User: How does this starting antibody Fv sit on its target, the CRISPR-associated endonuclease Cas2 from Gammaproteobacteria?

Target: MDKPLWLISYDVSHPKRLRRIYQYCSQNGWPLQKSVFVFALNKAEKAQACQELIDLLDSDEDKLLCIPFNPTAGSFHLMPPTDLVIAHDDPRLARFVQ

Starting design: VH: EVQLQESGPSLVKPSQTLSLTCSVTGDSITRGFWSWIRKFPGNKLEYMGYITYEGDTAYHPSLKSRISITRDTSKNQHYLQLSSVTTEDTATYYCANLPLGYWGEGTLVTVSA VL: DIVLTQSPATLSVTPGDSVSLSCRASQSVTFLLHWYQQKSHESPRLLIKYGDERESGIPSRFSGSGSGTDFTLSINSVETEDFGMYFCQQSRLSSRTFGGGTKLEIK

Predicted starting complex, target first:
């Protein structure tokens, strides 16, 4: 359906917690790059996902970011070093747009 | 210590609306997710839905035309309404916060003419 | 919906026996599987979360294992207080469901 996109990124040091947060994100979202995922979530689902991610993490050691994902003109993603620019009409973004 | 307590009628007639209250003490309902679960005769559990800390709801698809979960943060309570009940809605109803392992004591609701 | 199938439906044992309870998911839930105990006239109690993490205050005779679709709750040396119902529950983001339960009863 028409669910907003969310960019979720984590920084997790402990091997077991890292494996589990990766499994969670891989099952429920799309990898954009290492430790960075895109989720399609309505408001209730977003709150749920963030709470589950927080429960999987250690609040003293780990970091979590969740922000709206709205790529526009001027958005940029450097994939292999030779893929320097991603514009709003880049075909690589089509798989993230509803 | 966090405690959850369900309250409401124990007998409801078919076609009526079932209304239950969950009273929470020891923690704020503005944190976490607050759920309703029911246990049918025969020990089958059904997750009915939840309300988030921001007040947004999500419901089991089979119930979404009949269910409403709301809250009153000033009373630290959340509520279940289930409309157009039938005898198949007879169950023990629990409020819960599953991630934190909190469950109410449960209340048996019988739907009978 | 993800269907969780618990087996056996009933398990009759003598105190001191060690037992294993099975939960099979119709599709992968990775590690997002939790175990609850419900004794007669009591509310469910969380035992194991995330497949293998014992909840605080739960005796060490309880342990969980498995991932993906096949999960096991193990009870080493069953005590009389352990008799009752055991449920698995999955918390995959898109849905939440319970298994049908296993009754642990005295032989």
């Amino acid at each position: 359906m028409d669910k907003p996109l969310w960019l979720i990124s984590y920084d997790v040091s402990h091997p077991k917690r890292l494996r589990r947060i990766y499994q969670y994100c891989s099952q429920n979202g799309w990898p954009l790059q290492k430790s960075v995922f895109v989720f399609a979530l309505n408001k209730a689902e977003k709150a749920q996902a963030c709470q589950e991610l927080i429960d999987l993490l250690d609040s003293d050691e780990d970091k979590l970011l969740c922000i709206p994902f709205n790529p526009t003109a001027g958005s940029f993603h450097l994939m292999p070093p030779t893929d320097l620019v991603i514009a709003h009409d880049d075909p690589r973004l089509a798989r993230f747009v509803q | 210590e966090v405690q959850l307590q369900e309250s409401g009628p124990s007998l409801v007639k078919p076609s009526q609306t079932l209304s239950l209250t969950c009273s929470v003490t020891g923690d704020s309902i503005t944190r976490g997710f607050w759920s309703w679960i029911r246990k049918f005769p025969g020990n089958k559990l059904e997750y009915m839905g939840y309300i988030t800390y921001e007040g947004d709801t999500a419901y089991h698809p089979s119930l979404k035309s009949r269910i409403s979960i709301t809250r009153d943060t000033s009373k630290n309570q959340h509520y279940l309404q289930l409309s157009s009940v039938t005898t198949e809605d007879t169950a023990t109803y629990y409020c819960a916060n599953l991630p934190l392992g909190y469950w109410g004591e449960g209340t048996l609701v019988t739907v009978s003419a | 919906d993800i269907v969780l199938t618990q087996s056996p439906a009933t398990l009759s044992v003598t105190p001191g026996d060690s037992v294993s309870l099975s939960c099979r998911a119709s599709q992968s839930v990775t590690f997002l599987l939790h175990w609850y105990q419900q004794k007669s006239h009591e509310s469910p109690r969380l035992l194991i979360k995330y497949g293998d993490e014992r909840e605080s205050g739960i005796p060490s005779r309880f342990s969980g294992s498995g991932s993906g679709t096949d999960f096991t709750l193990s009870i080493n040396s069953v005590e009389t207080e352990d008799f009752g119902m055991y449920f698995c529950q999955q918390s995959r983001l898109s849905s939440r469901t319970f298994g049908g339960g296993t009754k642990l009863e005295i032989k």

Model: Binder residues carry H: (heavy) or L: (light), numbered sequentially along each chain; target residues have no prefix. The heavy chain covers the helix bearing Ala44, Ala47 and Gln48. The light chain spans Arg20 to Asn28, tucks L:Leu93 against Leu41 and Ala49, and pairs L:Arg96 with Glu52. Every structure and outcome here is a computational estimate rather than a measurement.

User: Which way do H:Pro99→Tyr and L:Phe31→Met shift affinity?

Model: Sharply downward, by prediction, so the starting design stays. H:Pro99 has no lasting contact, while L:Phe31 rests against Arg20, Gln23 and Leu56. The edited binder cannot be placed reliably, so contacts cannot explain the drop.

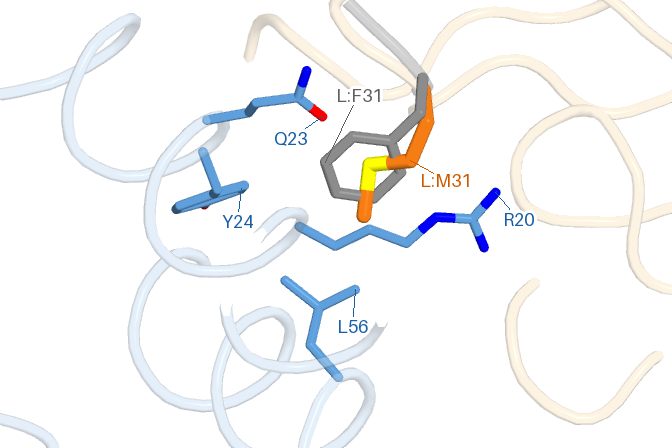
L:Phe31→Met overlaid on the earlier pose, with the old side chain gray, the new one orange, and target residues Arg20, Gln23, Tyr24 and Leu56 blue. In every panel, a dashed line is a polar contact in that particular model; the text follows the consensus of the predictions, so the two can differ.

User: True or false: H:Pro99→Tyr with L:Arg96→Ile weakens binding.

Model: False; predicted binding strengthens, making this the best design so far. H:Tyr99 lies against Gln51 and hydrogen-bonds to Gln48 and Glu52. L:Ile96 gives up the Glu52 salt bridge and only grazes Gln48, while L:Ser91 and L:Ser94 gain hydrogen bonds. Tyrosine may be taking over as Glu52's partner.

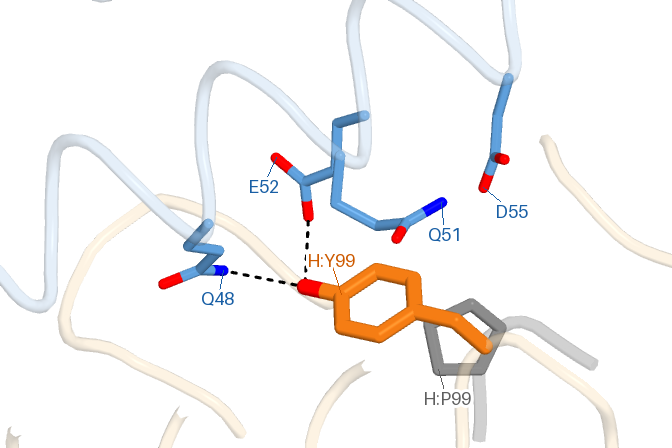
H:Pro99→Tyr beside Gln48, Gln51 and Glu52.

User: Would adding H:Phe33→Ile and H:Tyr99→Trp make the binder better?

Model: Probably, yes, and both carry forward. H:Ile33 keeps Ala47 and Gln48 but releases Gln51. H:Trp99 still bonds to Glu52 and trades the Gln48 hydrogen bond for packing. Its broad ring may suit this helix face, though either edit could be responsible.

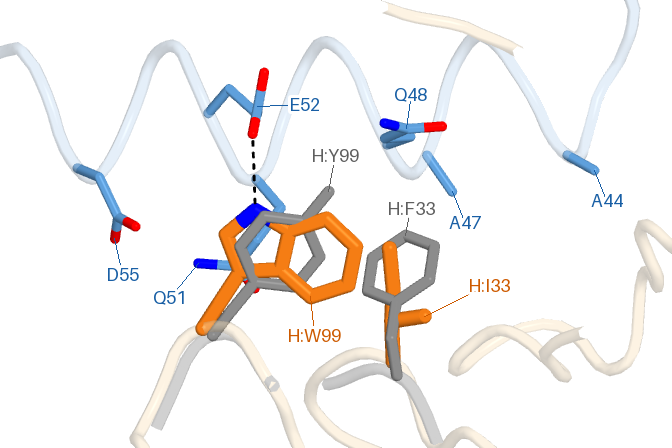
H:Tyr99→Trp and H:Phe33→Ile near Ala47, Gln48, Gln51 and Glu52.

User: Do H:Trp99→Ser and L:Phe31→Ile hold the target more firmly than the best design so far?

Model: No, far less firmly in the predictions. Serine bonds to Asp55 but abandons Gln48, Gln51 and Glu52. L:Ile31 retains only Arg20, and L:Tyr50 loses its hydrogen bonds. The smaller side chains probably leave too much surface uncovered.

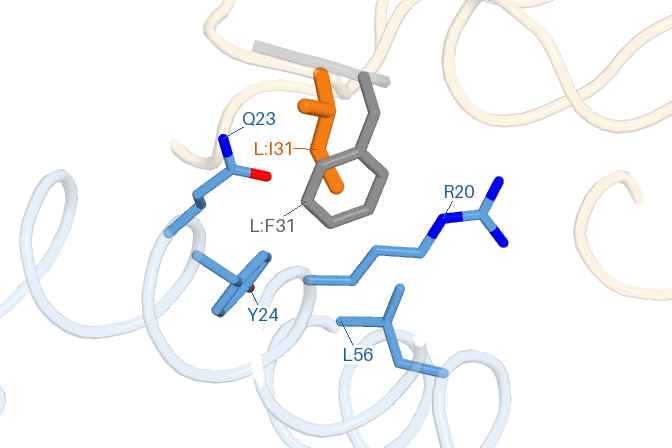
L:Phe31→Ile near Arg20, Gln23 and Leu56.

User: Evaluate the effect of L:Phe31→Met and L:Leu93→Ile on affinity.

Model: Computed affinity increases, and both edits are kept. Methionine holds Arg20 and Leu56 but not Gln23. L:Ile93 exchanges Gln48 for Tyr24, while the backbones of L:Ser28 and L:Arg92 gain bonds to Gln27 and Gln48, respectively. Isoleucine's branching may fit better between the helices, though its effect is not isolated.

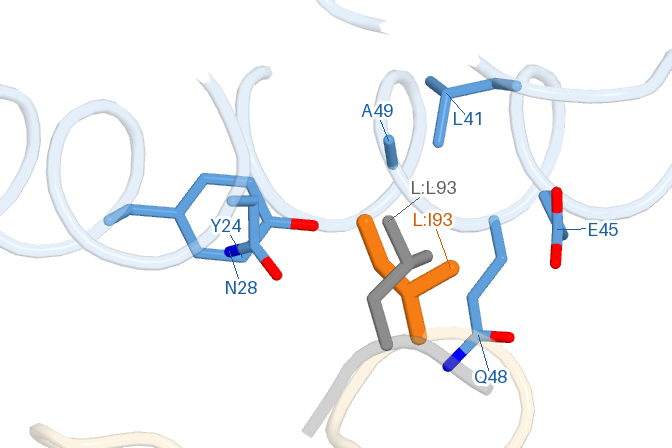
L:Leu93→Ile among Tyr24, Asn28, Leu41 and Ala49.

User: Predict the direction affinity takes with H:Tyr50→Arg and L:Arg92→Tyr.

Model: It likely falls steeply, so neither stays. H:Tyr50 both touches and hydrogen-bonds to Ala44 and Gln48, and L:Arg92 lies along Gln27. No dependable arrangement emerges afterward, so it is only a guess that flexible, charged arginine cannot replace the heavy-chain ring.

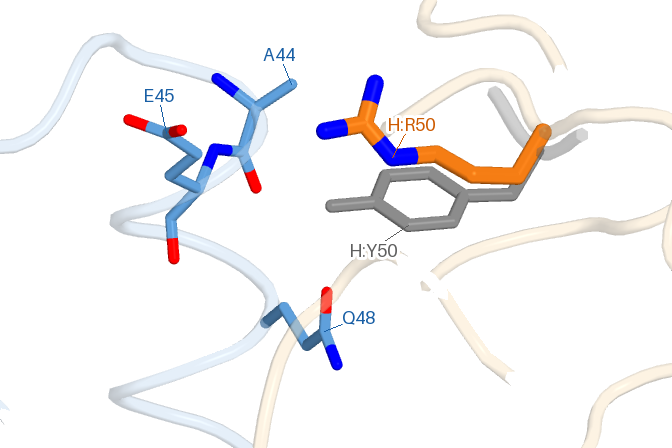
H:Tyr50→Arg overlaid on the earlier pose, near Ala44, Glu45 and Gln48.

User: True or false: L:Tyr50→Ser with L:Arg92→Tyr makes a weaker binder.

Model: True, much weaker as modelled. Serine preserves the backbone bond to Arg20 but loses Asp55 and Leu56. L:Tyr92 adds hydrogen bonds to Gln27 and Asn28. Either these fail to repay the missing ring at L:50, or the new tyrosine has its own cost.

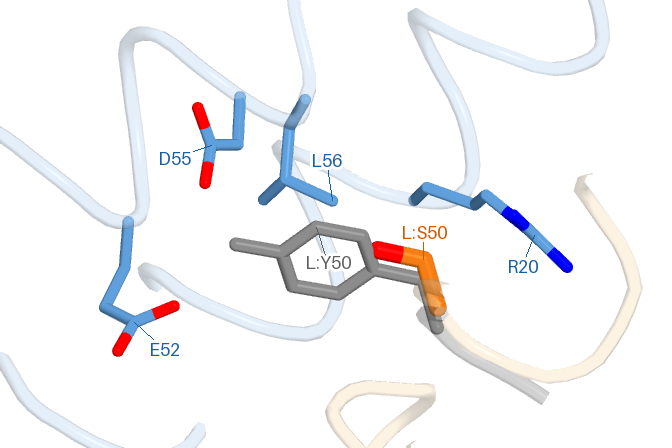
L:Tyr50→Ser beside Arg20, Asp55 and Leu56.

User: Would H:Trp99→Leu and L:Ser91→Asn improve the design?

Model: Probably not; it looks worse. Leucine touches Gln51 and Asp55, leaving Gln48 and Glu52. L:Asn91 keeps the Glu52 bond, but the backbone bonds from L:91 and L:92 to Gln48 disappear. A looser hold around Gln48 is a plausible cause.

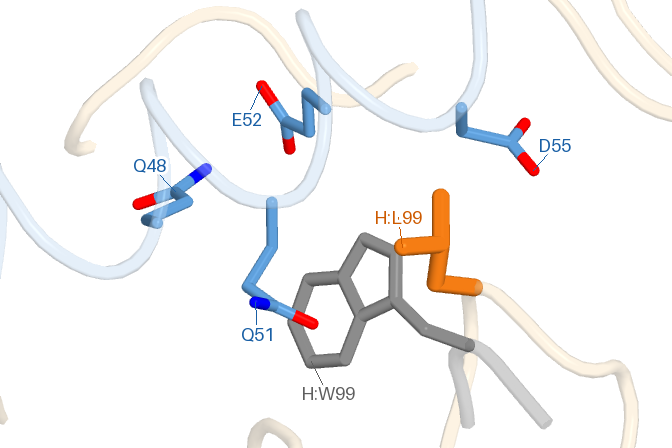
H:Trp99→Leu with Gln48, Gln51, Glu52 and Asp55.

User: I'm curious whether H:Asp56→Trp and L:Tyr50→Glu leave the target more firmly bound.

Model: No, binding is expected to be far weaker. H:Asp56 sits against Lys43 and Ala44, and L:Tyr50 against Asp55 and Leu56. The new design's placement is uncertain, but glutamate could repel Asp55, and tryptophan could crowd the helix.

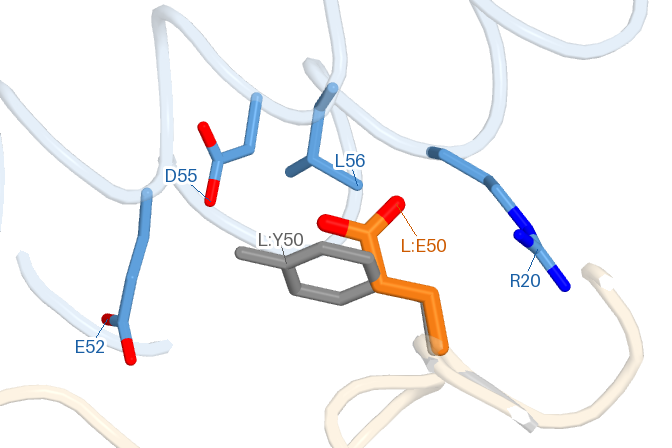
L:Tyr50→Glu overlaid on the earlier pose, near Arg20, Asp55 and Leu56.

User: What effect do H:Ile33→Val and L:Ile96→Phe have on affinity?

Model: Predicted affinity decreases. H:Ile33 fits against Ala47 and Gln48, whereas the shorter valine merely brushes Ala47 and Gln51. L:Phe96 meets Gln48 more fully than isoleucine does, apparently without making up the difference.

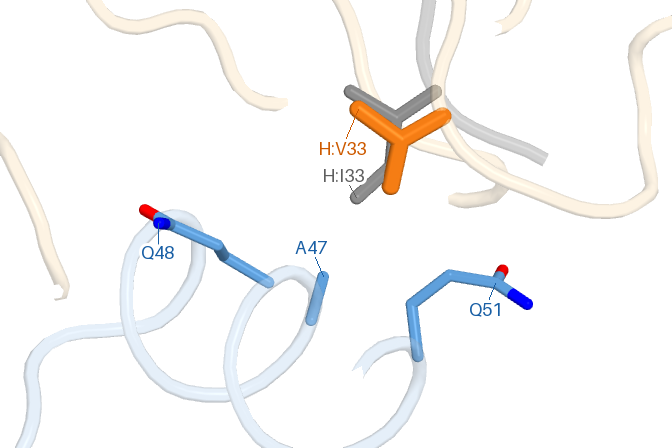
H:Ile33→Val beside Ala47, Gln48 and Gln51.

User: In which direction do H:Ile33→Thr and L:Asp52→Glu move affinity?

Model: Likely far downward, with no trustworthy structure to show why. Threonine puts a polar group where isoleucine meets Ala47. L:Asp52 forms salt bridges with Lys16 and Arg20, and glutamate, though equally charged, may be too long for that geometry.

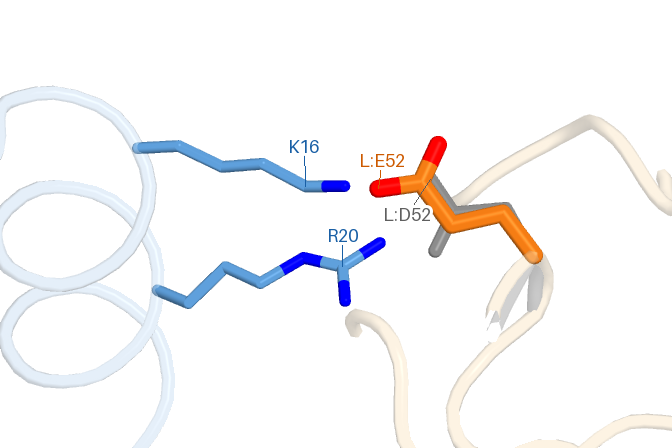
L:Asp52→Glu overlaid on the earlier pose, near Lys16 and Arg20.

User: True or false: H:Asp56→Trp with L:Leu32→Glu weakens binding.

Model: True, and the predicted loss is large. The original residues contact Lys43 and Ala44 (H:Asp56) and Tyr24 (L:Leu32); their replacements cannot be located with confidence. Burying a carboxylate near Tyr24 and Glu52 could be costly, as could tryptophan's bulk.

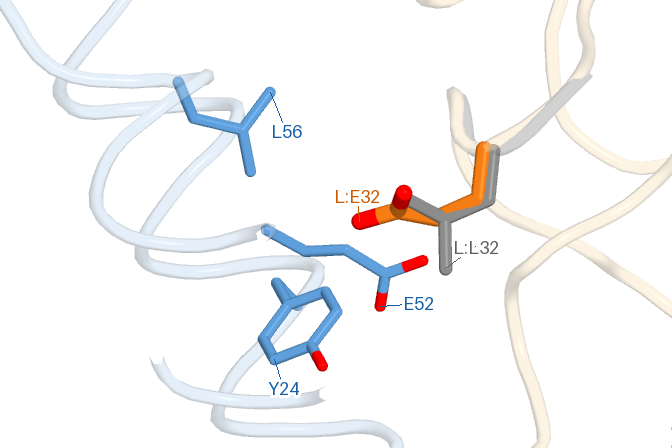
L:Leu32→Glu overlaid on the earlier pose, near Tyr24, Glu52 and Leu56.

User: Would H:Tyr53→Met and L:Leu32→Ile make the binder better?

Model: Probably not; it looks about the same, so the best design so far stands. Methionine only skims Ala47, where tyrosine rests, while L:Ile32 keeps Tyr24 and adds Leu56. These hydrophobic swaps may each be tolerated, or may cancel.

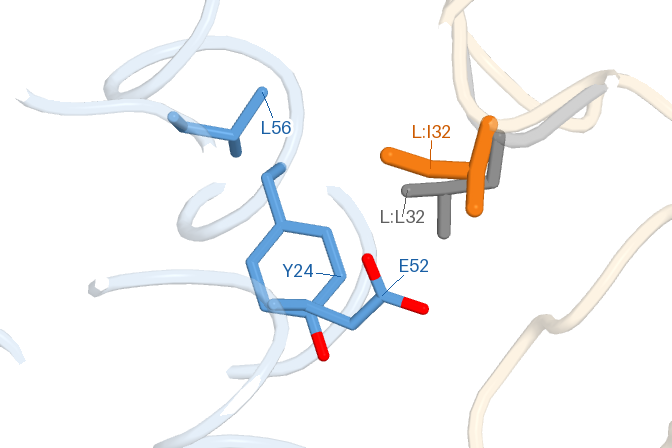
L:Leu32→Ile beside Tyr24, Glu52 and Leu56.

User: Is the target held more firmly with L:Ser28→Phe and L:Arg92→Asn?

Model: No, less firmly as computed. Phenylalanine loses serine's backbone bond to Gln27, and asparagine keeps the backbone bond to Gln48 but no longer lies along Gln27. The salt bridge from L:Lys49 to Asp55 also goes. Reduced contact with Gln27 may contribute.

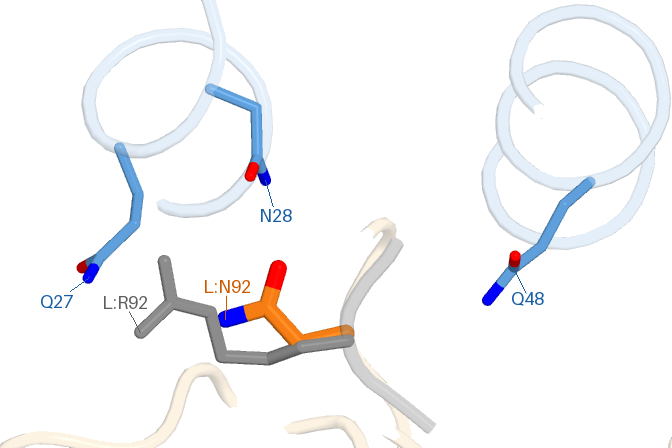
L:Arg92→Asn near Gln27, Asn28 and Gln48.

User: Evaluate how L:Ser28→Gly and L:Ile93→Tyr affect affinity.

Model: Modelled affinity decreases greatly. Glycine retains the Gln27 backbone bond. Tyrosine gains bonds to Asn28 and Gln48 but leaves Tyr24 and Ala49, and neighboring L:Arg92 and L:Ser94 lose hydrogen bonds. The ring may be too large for this recess, and glycine may loosen its own loop.

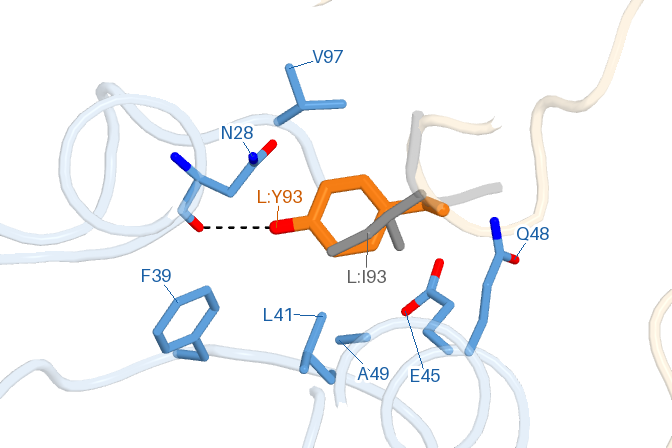
L:Ile93→Tyr among Asn28, Leu41, Glu45 and Ala49.

User: Predict which way H:Trp99→Ser and L:Met31→Ile shift affinity.

Model: Downward; a large drop is likely. Serine again exchanges the ring's contacts for an Asp55 bond. L:Ile31 swaps Leu56 for Gln23, and Arg20 loses its salt bridge to L:Asp52 and its bond to L:Tyr50. The fit appears to suffer on both helices.

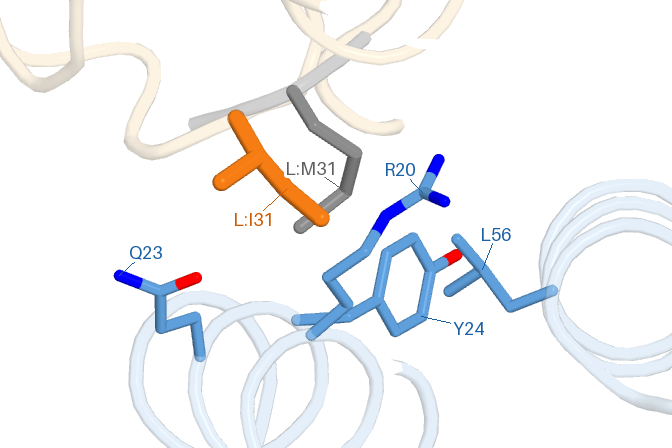
L:Met31→Ile near Arg20, Gln23 and Leu56.

User: True or false: L:Ser28→His with L:Tyr50→Thr gives a weaker binder.

Model: True, according to the predictions. Both positions keep their backbone bonds, to Gln27 and Arg20 respectively, but threonine misses Asp55 and Leu56. As with serine there, a short hydroxyl side chain seems unable to match tyrosine's reach.

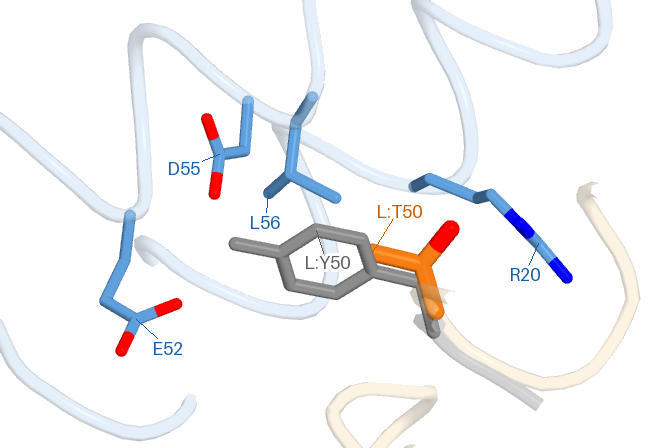
L:Tyr50→Thr beside Arg20, Asp55 and Leu56.

User: Would H:Tyr53→Ala and H:Trp99→Tyr improve the binder?

Model: Probably, yes; this becomes the best design so far. H:Tyr99 covers Gln48, Gln51 and Glu52 as tryptophan does, and adds hydrogen bonds to Gln48 and Glu52. H:Ala53 gives up Ala47, as does H:Ile33. A ring with a hydroxyl plausibly suits this polar patch, although the edits are not tested separately.

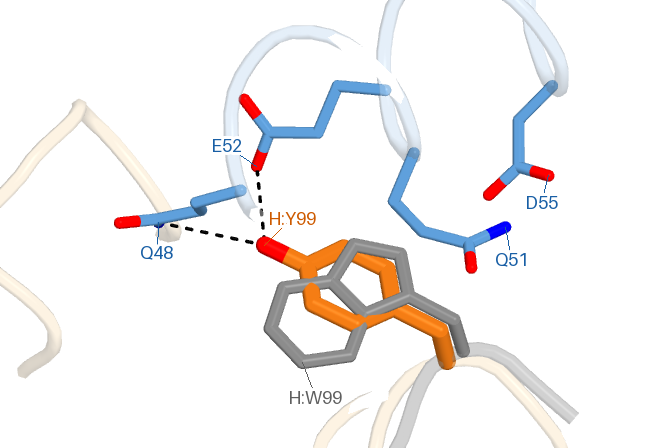
H:Trp99→Tyr beside Gln48, Gln51 and Glu52.

User: Which design is best overall, and what does this target want?

Model: The design carrying H:Phe33→Ile, H:Tyr53→Ala, H:Pro99→Tyr, L:Phe31→Met, L:Leu93→Ile and L:Arg96→Ile is best. It is predicted to be far better than the start, with a confidently modelled interface.

Final design: VH: EVQLQESGPSLVKPSQTLSLTCSVTGDSITRGIWSWIRKFPGNKLEYMGYITAEGDTAYHPSLKSRISITRDTSKNQHYLQLSSVTTEDTATYYCANLYLGYWGEGTLVTVSA VL: DIVLTQSPATLSVTPGDSVSLSCRASQSVTMLLHWYQQKSHESPRLLIKYGDERESGIPSRFSGSGSGTDFTLSINSVETEDFGMYFCQQSRISSITFGGGTKLEIK

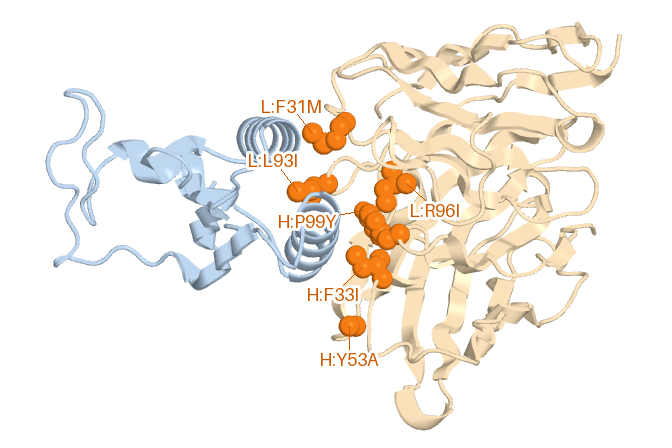
The final complex, with the target pale blue, the binder pale orange, and side chains that differ from the start as orange spheres.

The predictions favor surrounding Gln48 and Glu52 with packing and hydrogen bonds: an aromatic at H:99, tyrosine at H:50, isoleucine at H:33 and serine at L:91. They favor medium-sized hydrophobic side chains at L:31, L:32 and L:93, facing Leu56, Tyr24 and Leu41. They also favor keeping L:Tyr50 against Asp55 and Leu56, L:Asp52 beside Lys16 and Arg20, and L:Arg92 along Gln27. A large side chain at H:53 appears dispensable.

Designs fare worse with serine or leucine at H:99, short or acidic residues at L:50, glutamate at L:32, or bulky rings at H:56, L:92 or L:93, though paired edits make each attribution an inference. Context matters too: H:Tyr99 and L:Met31 fare badly together in the starting design, yet both belong to the best one. The predictions favor that tyrosine in designs lacking L:Arg96, perhaps because the two would compete for Glu52.